The target is kinesin-like protein KIF21A isoform X1 from Lucilia sericata, and the binder is a nanobody; each chain is numbered sequentially from its first residue.

Target sequence: MELMKQHYEDKLMLLSSKILNTQKERDDVLASIGSNAENQKDDKINKVRDQYERKIGTMRNEMKKLQQAQREHARQQLEMISQETKLRNLRSQLNELKVIKQEEQKPRKPFLSLQTITSFILC

Starting nanobody, the first parent sequence: EVQLVESGGGLVQAGGSLRLSCAASGSISGVNIVGWYRQAPGKQRVVVASIFGSGNTKYSNSVKGRFTISRDNAKNTVYLQMNSLKPEDTAVYYCWLIDGDAEAYWGQGTQVTVSS

The two are predicted to dock like this:
């Protein structure tokens, strides 16, 4: 029923965990470098930050693509439900017309009240 | 930018219950995923519960049937109801969210200690 929605949500959870872990690792490593010496924070801190930011950036792009795919899937599901509802309504209308046509083809009884015919049409 | 503040942690005996709360500084009605992770001493973080924009939830196998995540968008708050607590559940619990730009935020954490 919602197997594809479940796949997207599973992937979202796993990727969210990776992003959270990577950001925490970045913060821990940078705090360790900064606490050692202020004169060492130039090139080393910038290189480490850039490495983590590139890794996080790749995962953020994957997350954005996954979120976009999930939204498009949800839109397609709503459109499918709308079309199925329309088909059900058309089938109901066809069945109603078949009943009316069958009533017209039956041998006529001596008296049919106008109210009886009207009730069939209005139902 | 979103700030998250956890509360409700504490010391509880095994088999007991706690309810954690996570207050957000901004609206959470538009975020795609919100959840809780925990970190026990000397271990890696583990995501324990998530709730999606759809209302669907996911749980780790270690907490299924015992923990329930919920959200109240009007109060910008996420909850974690923890029942049948075990000593293995002892950890710092953090709430987290991923916004529409795929930025991750987490709070300072709240300590949960389950005594045997």
């Amino acid at each position: 029923m919602e197997l594809m929605k479940q796949h997207y949500e599973d992937k979202l959870m796993l990727l969210s965990s990776k992003i959270l872990n990577t950001q925490k690792e970045r913060d821990d490593v940078l705090a360790s470098i900064g606490s050692n010496a202020e004169n060492q924070k130039d090139d080393k801190i910038n290189k480490v930050r850039d490495q983590y930011e590139r890794k996080i950036g790749t995962m953020r792009n994957e997350m954005k693509k996954l979120q976009q795919a999930q939204r498009e899937h949800a839109r397609q599901q709503l459109e499918m439900i709308s079309q199925e509802t329309k088909l059900r309504n058309l089938r109901s209308q066809l069945n109603e017309l078949k009943v009316i046509k069958q009533e017209e083809q039956k041998p006529r009884k001596p008296f049919l009240s106008l109210q009886t015919i009207t009730s069939f049409i209005l139902c | 930018e979103v700030q998250l503040v956890e509360s409700g942690g504490g010391l509880v005996q095994a088999g007991g219950s706690l309810r954690l709360s996570c207050a957000a500084s901004g609206s959470i009605s538009g975020v795609n995923i919100v959840g809780w992770y925990r970190q026990a001493p000397g271990k890696q973080r583990v995501v324990v519960a998530s709730i999606f924009g759809s209302g669907n939830t996911k749980y780790s196998n270690s907490v299924k049937g015992r923990f329930t995540i919920s959200r109240d968008n009007a109060k910008n708050t996420v909850y974690l109801q923890m029942n049948s607590l075990k000593p293995e559940d002892t950890a710092v619990y953090y709430c987290w969210l991923i916004d529409g730009d795929a930025e991750a935020y987490w709070g300072q954490g709240t300590q949960v200690t389950v005594s045997s």

Every gain, loss and tie described here is a computational estimate, as are the structures, and none of it has been measured.

### F52Y in CDR2

Does F52Y undermine what the parent sequence already does well against the target? Yes, it is predicted to undermine it, and the parent sequence stays unchanged. In the parent, the binder's F52 lies against the target's E9 and L12, a spot where an acidic residue borders a greasy one. Tyrosine keeps the aromatic ring and adds a polar hydroxyl, which looks like a gentle change. With Y52, however, the model finds no placement it can trust, so there are no new contacts to compare and the loss goes unexplained.

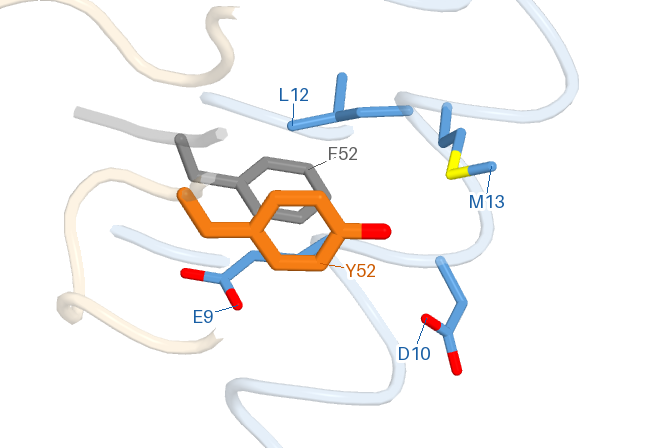
The F52Y edit, with the old side chain in gray, the new one in orange and the target's E9, L12 and M13 in blue. The close-ups each come from a single predicted structure, whose polar contacts are dashed; some don't hold up in repeat predictions, and the text doesn't count them.

### N56K in CDR2

Say whether N56K hurts or helps the binder's predicted binding to the target. It hurts, so N56 stays. This asparagine hydrogen-bonds to the target's E9 and also rests against it. Lysine brings a positive charge toward a negative one, which on paper could form a salt bridge. The prediction doesn't bear that out: the candidate has no reliable pose, and the contacts can't say why. The useful point is that opposite charges alone don't guarantee a gain, especially where a neutral side chain already makes a hydrogen bond.

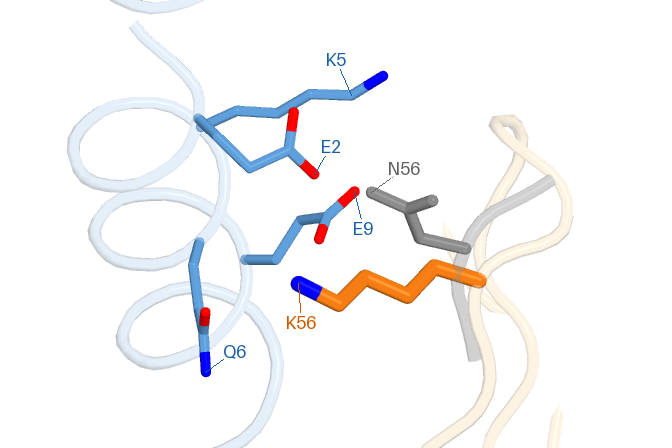
The N56K edit, shown with the target's K5 and E9.

### N32Y in CDR1

Identify the impact of N32Y on the predicted binding strength of this binder. Binding strength increases, and Y32 is carried forward in the parent sequence. The original N32 touches only the target's Q67. Y32 still meets Q67 and now reaches L12 and M63 as well. A likely reason is that a large aromatic ring covers greasy side chains that a small polar asparagine leaves exposed. Elsewhere, the backbone of the binder's A102 gains a hydrogen bond to R60, while S50 loses its contact with M13. The net prediction is still a gain.

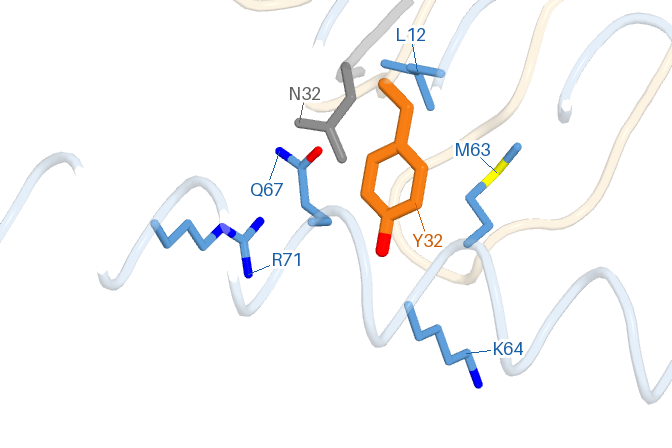
The N32Y edit, shown with the target's L12, M63 and Q67.

### D101E in CDR3

Can you please tell me, is the D101E variant predicted to be better, worse, or the same as the parent sequence for binding the target? About the same, so D101 stays. The contact here comes from the binder's backbone, which hydrogen-bonds to the target's R60, and that bond is present with either residue. Glutamate has the same negative charge as aspartate and is only one carbon longer. Since the recorded contact doesn't depend on the side chain, a near tie is a reasonable result.

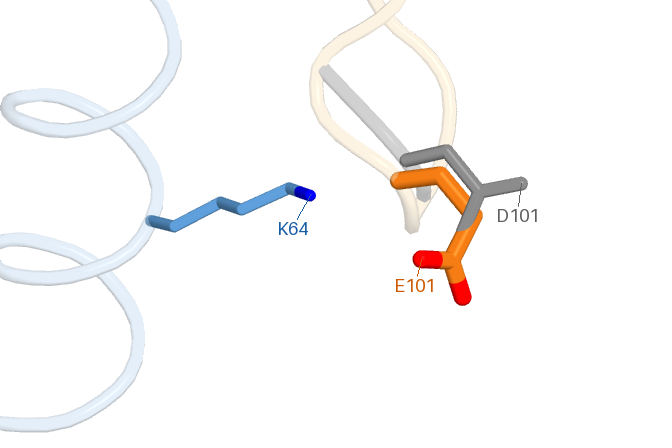
The D101E edit, shown with the target's K64.

### A102E in CDR3

Does A102E undermine what the parent sequence already does well against the target? Yes, it is predicted to undermine it badly, and A102 stays. This alanine sits against the target's R60, M63 and K64, and its backbone hydrogen-bonds to R60. With two positive residues so close, a glutamate might seem welcome. Yet the model can't place the candidate with confidence, so no contact explains the large loss. One possibility is that a long, charged side chain suits this spot poorly because it also borders the greasy M63.

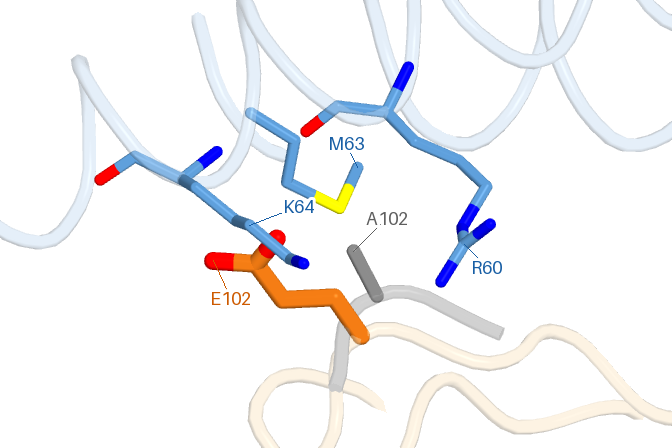
The A102E edit, laid onto the earlier design's pose, with the target's R60, M63 and K64.

### S54A in CDR2

Say whether S54A hurts or helps the binder's predicted binding to the target. Neither: the candidate comes out about level, and S54 stays in the parent sequence. The serine's hydroxyl hydrogen-bonds to the target's E9. Alanine has no hydroxyl, and A54 makes no lasting contact with the target at all. Losing a hydrogen bond at so little predicted cost suggests that this one contributes little. Neighboring N56 also bonds to E9 in the starting model, which may soften the loss.

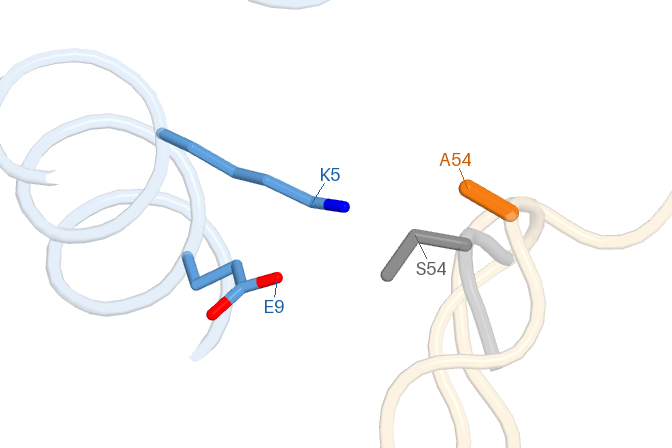
The S54A edit, shown with the target's K5 and E9.

### F52D in CDR2

Identify the impact of F52D on the predicted binding strength of this binder. Binding strength decreases by a large margin, and F52 stays. In the current parent, F52 lies against E9, L12 and M13 of the target. Aspartate gives up the broad greasy ring and puts a negative charge where the target already has one, at E9. The model offers no dependable pose for D52, so the reason is an inference: like charges repel, and a small acid can't cover L12 and M13 as a phenyl ring does.

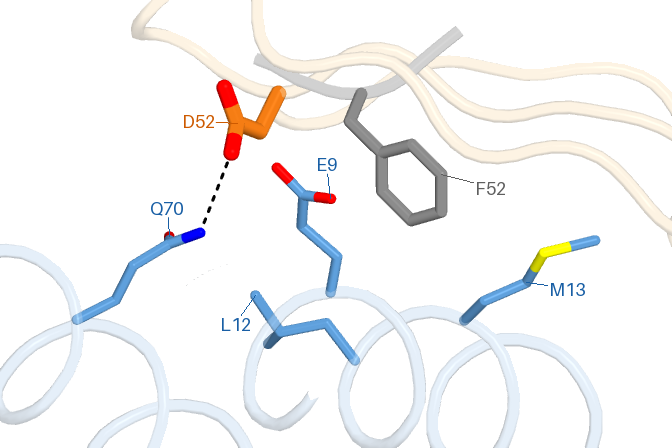
The F52D edit, shown with the target's E9, L12 and M13.

### I98H in CDR3

Can you please tell me, is the I98H variant predicted to be better, worse, or the same as the parent sequence for binding the target? Worse, so I98 stays. The isoleucine nestles against the target's S16 and M63. H98 keeps both neighbors, adds I19 and gains a hydrogen bond to S16, so locally it seems to come out ahead. The costs appear nearby, where the binder's W96 loses its contact with S16 and the backbone of A102 loses its hydrogen bond to R60. Perhaps a polar ring is also less at home than isoleucine beside greasy I19 and M63.

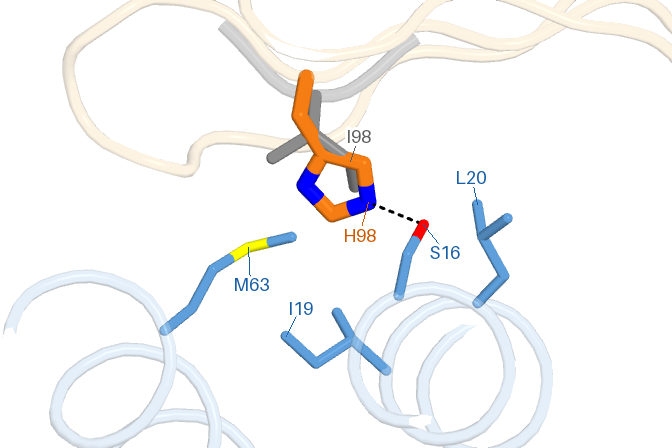
The I98H edit, shown with the target's S16, I19 and M63.

### A102L in CDR3

Does A102L undermine what the parent sequence already does well against the target? Yes, the prediction is that it does so severely, and A102 stays. Leucine is greasy, like the target's M63 beside it, and it carries no charge to upset R60 or K64. Even so, the candidate yields no pose worth trusting, and the contacts can't account for the drop. Leucine's extra bulk may be more than this position accepts.

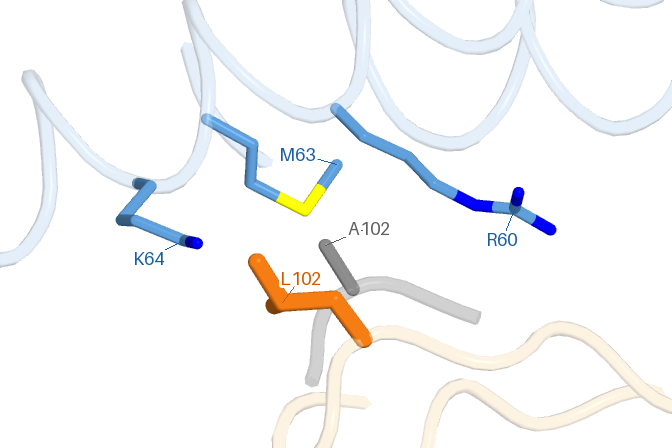
The A102L edit, shown with the target's R60, M63 and K64.

### W96Q in CDR3

Say whether W96Q hurts or helps the binder's predicted binding to the target. It hurts, and by a wide margin, so W96 stays. This tryptophan spreads over the target's M13, S16 and L20, near the middle of the helical surface the nanobody covers. Glutamine is smaller, polar and has no ring. The model no longer settles on a believable arrangement once it is in place. The likely reason is the loss of a large aromatic surface that shields M13 and L20 from water.

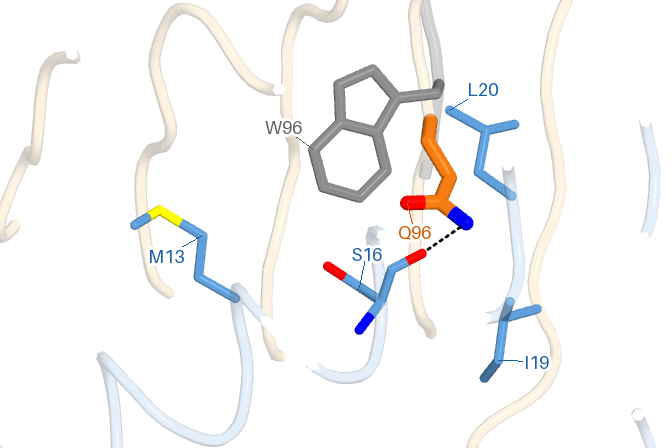
The W96Q edit, shown with the target's M13, S16 and L20.

### D101N in CDR3

Identify the impact of D101N on the predicted binding strength of this binder. Binding strength is essentially unaffected, and D101 stays. Asparagine is nearly the same size as aspartate but has no charge. In this candidate the backbone hydrogen bond to the target's R60 disappears, leaving only marginal contact with R60 and K64. Neither the missing charge nor the missing bond moves the prediction much, which suggests that position 101 has little influence on binding.

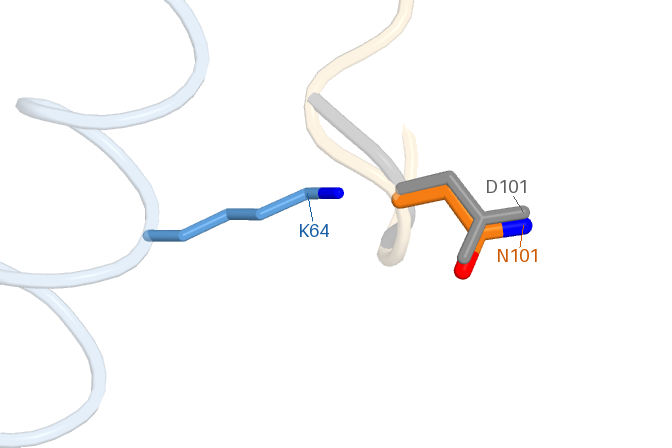
The D101N edit, shown with the target's K64.

### A104Y in CDR3

Can you please tell me, is the A104Y variant predicted to be better, worse, or the same as the parent sequence for binding the target? Far worse, so A104 stays. The alanine only grazes the target's I19, L20 and Q23. That light contact might look like room for a larger side chain, but with Y104 the model has no credible pose. A probable reason is size: a tyrosine is much bulkier than alanine, and this part of the interface may have no space for it.

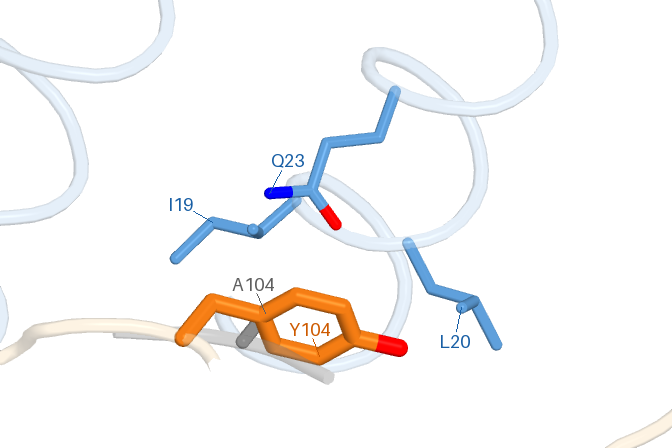
The A104Y edit, shown with the target's I19, L20 and Q23.

### A102G in CDR3

Does A102G undermine what the parent sequence already does well against the target? Yes, the computed loss is large, and A102 stays. The edit removes a single methyl group, the one side-chain group alanine can offer to R60, M63 and K64. No trustworthy pose comes back for G102, so the contacts themselves explain nothing. Glycine also makes the backbone more flexible, which may leave this stretch of the loop less well held.

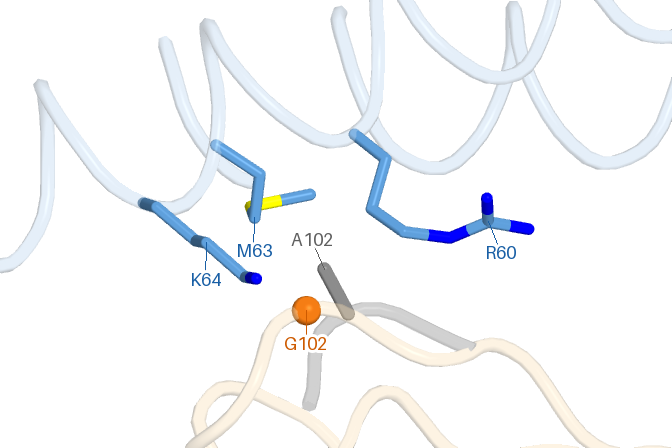
The A102G edit, shown with the target's R60, M63 and K64.

### F52M in CDR2

Say whether F52M hurts or helps the binder's predicted binding to the target. It hurts, so F52 stays. Methionine is greasy but has no ring. M52 still meets the target's E9 and M13 but loses L12, and the binder's Y32 lets go of L12 too. The target's leucine is therefore less well covered from two sides. The likely lesson is that greasiness alone doesn't replace the flat, broad face of an aromatic ring here.

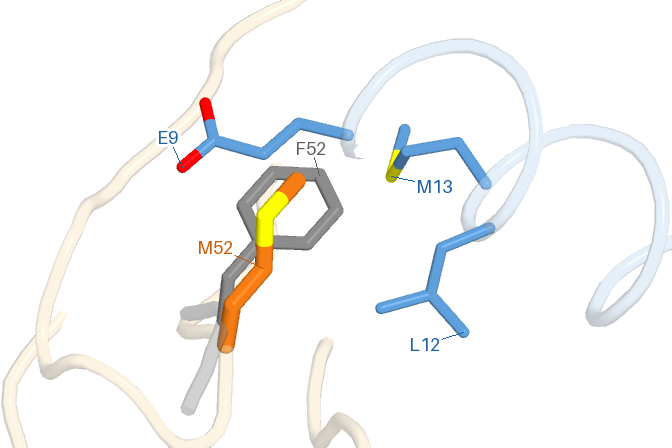
The F52M edit, shown with the target's E9, L12 and M13.

### F52Y beside Y32

Identify the impact of F52Y on the predicted binding strength of this binder, now that the parent sequence carries Y32. Binding strength increases, and Y52 joins Y32 in the parent. The same edit is predicted to hurt when residue 32 is still asparagine, so its effect seems to depend on its surroundings. Y52 stays against the target's E9 and L12 but drops the contact with M13, so the contact list doesn't explain the gain. A fair inference is that tyrosine keeps the useful ring while its hydroxyl suits the polar edge near E9.

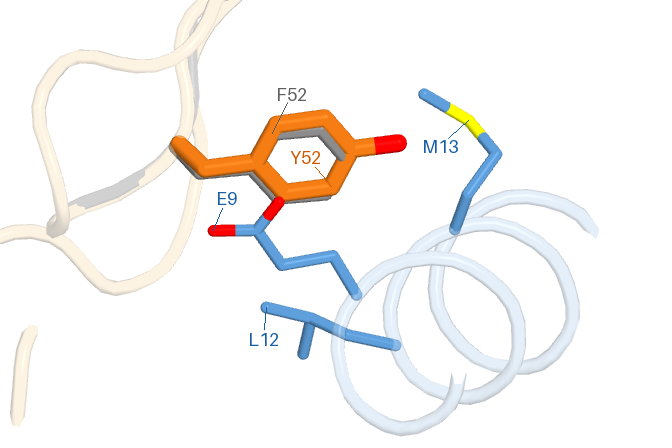
The F52Y edit in the parent carrying Y32, shown with the target's E9, L12 and M13.

### A102L beside Y32 and Y52

Can you please tell me, is the A102L variant predicted to be better, worse, or the same as the parent sequence for binding the target, now that Y52 is in place? Worse, so A102 stays. This time the pose is readable, and L102 keeps everything the alanine has: the neighbors R60, M63 and K64, and the backbone hydrogen bond to R60. The changes lie elsewhere. Around the target's K24, the binder's Y37 gains a hydrogen bond and W106 a contact, but the positively charged R45 also sits close by. Meanwhile I33 loses L12, I98 loses M63 and E103 loses its packing against R60. Those losses may outweigh the gains, though the contacts don't settle it.

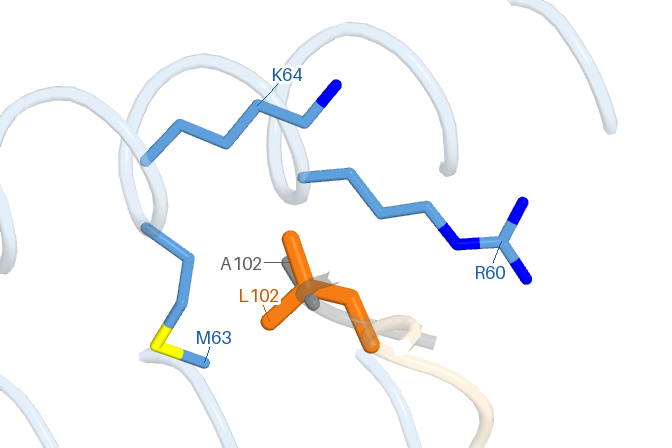
The A102L edit in the parent carrying Y32 and Y52, shown with the target's R60, M63 and K64.

### A102V in CDR3

Does A102V undermine what the parent sequence already does well against the target? No, it is predicted to build on it, and V102 joins Y32 and Y52 in the parent sequence. Valine lies against the same R60, M63 and K64, although the backbone hydrogen bond to R60 is gone. Y32 gains a hydrogen bond to Q67, and Y37 both bonds to K24 and rests against it. The three losses seen with leucine, at I33, I98 and E103, recur here, so they can't by themselves decide the result. Valine is larger than alanine but smaller than leucine, and that middle size may be what suits this spot.

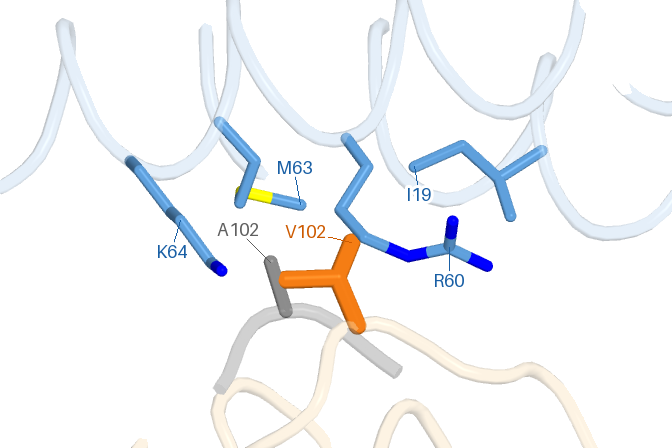
The A102V edit, shown with the target's R60, M63 and K64.

### A104H in CDR3

Say whether A104H hurts or helps the binder's predicted binding to the target. It hurts severely, so A104 stays. In the current parent, this alanine touches the target's L20, and its backbone hydrogen-bonds to Q23. Histidine is smaller than tyrosine but still much larger than alanine, and again the model gives no pose to rely on. Crowding is the likeliest explanation, and it fits both edits tried at this position.

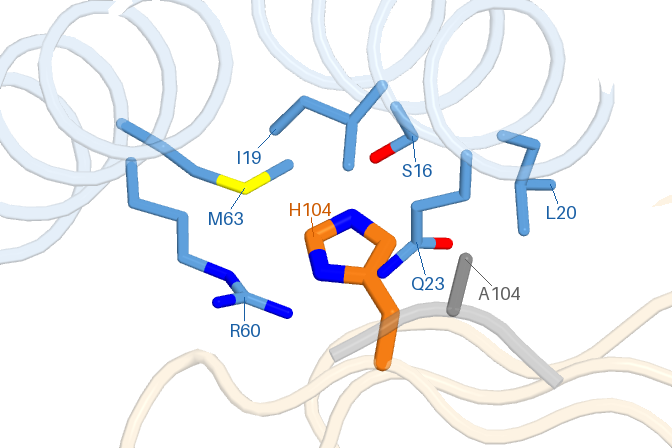
The A104H edit, shown with the target's L20 and Q23.

### The overall best

The best design overall is the parent sequence carrying N32Y, F52Y and A102V. It is predicted to bind far better than the starting nanobody, with moderate confidence in its modelled interface.

Final nanobody: EVQLVESGGGLVQAGGSLRLSCAASGSISGVYIVGWYRQAPGKQRVVVASIYGSGNTKYSNSVKGRFTISRDNAKNTVYLQMNSLKPEDTAVYYCWLIDGDVEAYWGQGTQVTVSS

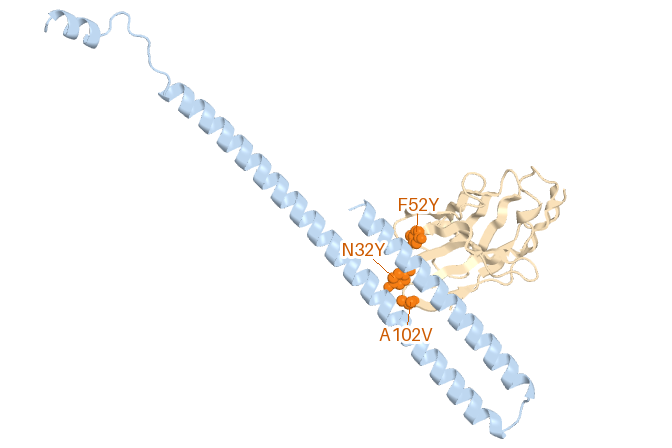
The whole final complex, with the target in pale blue, the binder in pale orange and the side chains that differ from the start as orange spheres.

### What this target wants from a binder

The predictions favor broad, mostly greasy contact with the target's helices, finished with polar contacts at the edges. Position 32 gains from a large aromatic that spans L12, M63 and Q67. Position 52 also favors an aromatic: methionine and aspartate both lose there. Tyrosine helps only once Y32 is present, and in the final model it hydrogen-bonds to the backbone of E9. W96 covers S16 and L20, and replacing it with glutamine costs a great deal. I98 is better left greasy than changed to histidine.

Position 102, beside R60, M63 and K64, is the most finely balanced. Valine is favored, while glycine, glutamate and leucine all lose. Position 104 should stay small, since both larger rings are predicted to be very harmful.

At the acidic end of the site, N56 is worth keeping for its bond to E9, and lysine is no improvement. S54 and D101 tolerate the edits tried, so they offer freedom more than strength. K58 pairs with D10 and E103 with R60 in salt bridges that look sensible, but no edit tests them.

The predictions advise against putting an acid at position 52 near E9, crowding position 104, or trading aromatic surface for small polar groups. They also favor retrying an edit once its neighbors change, as F52Y shows.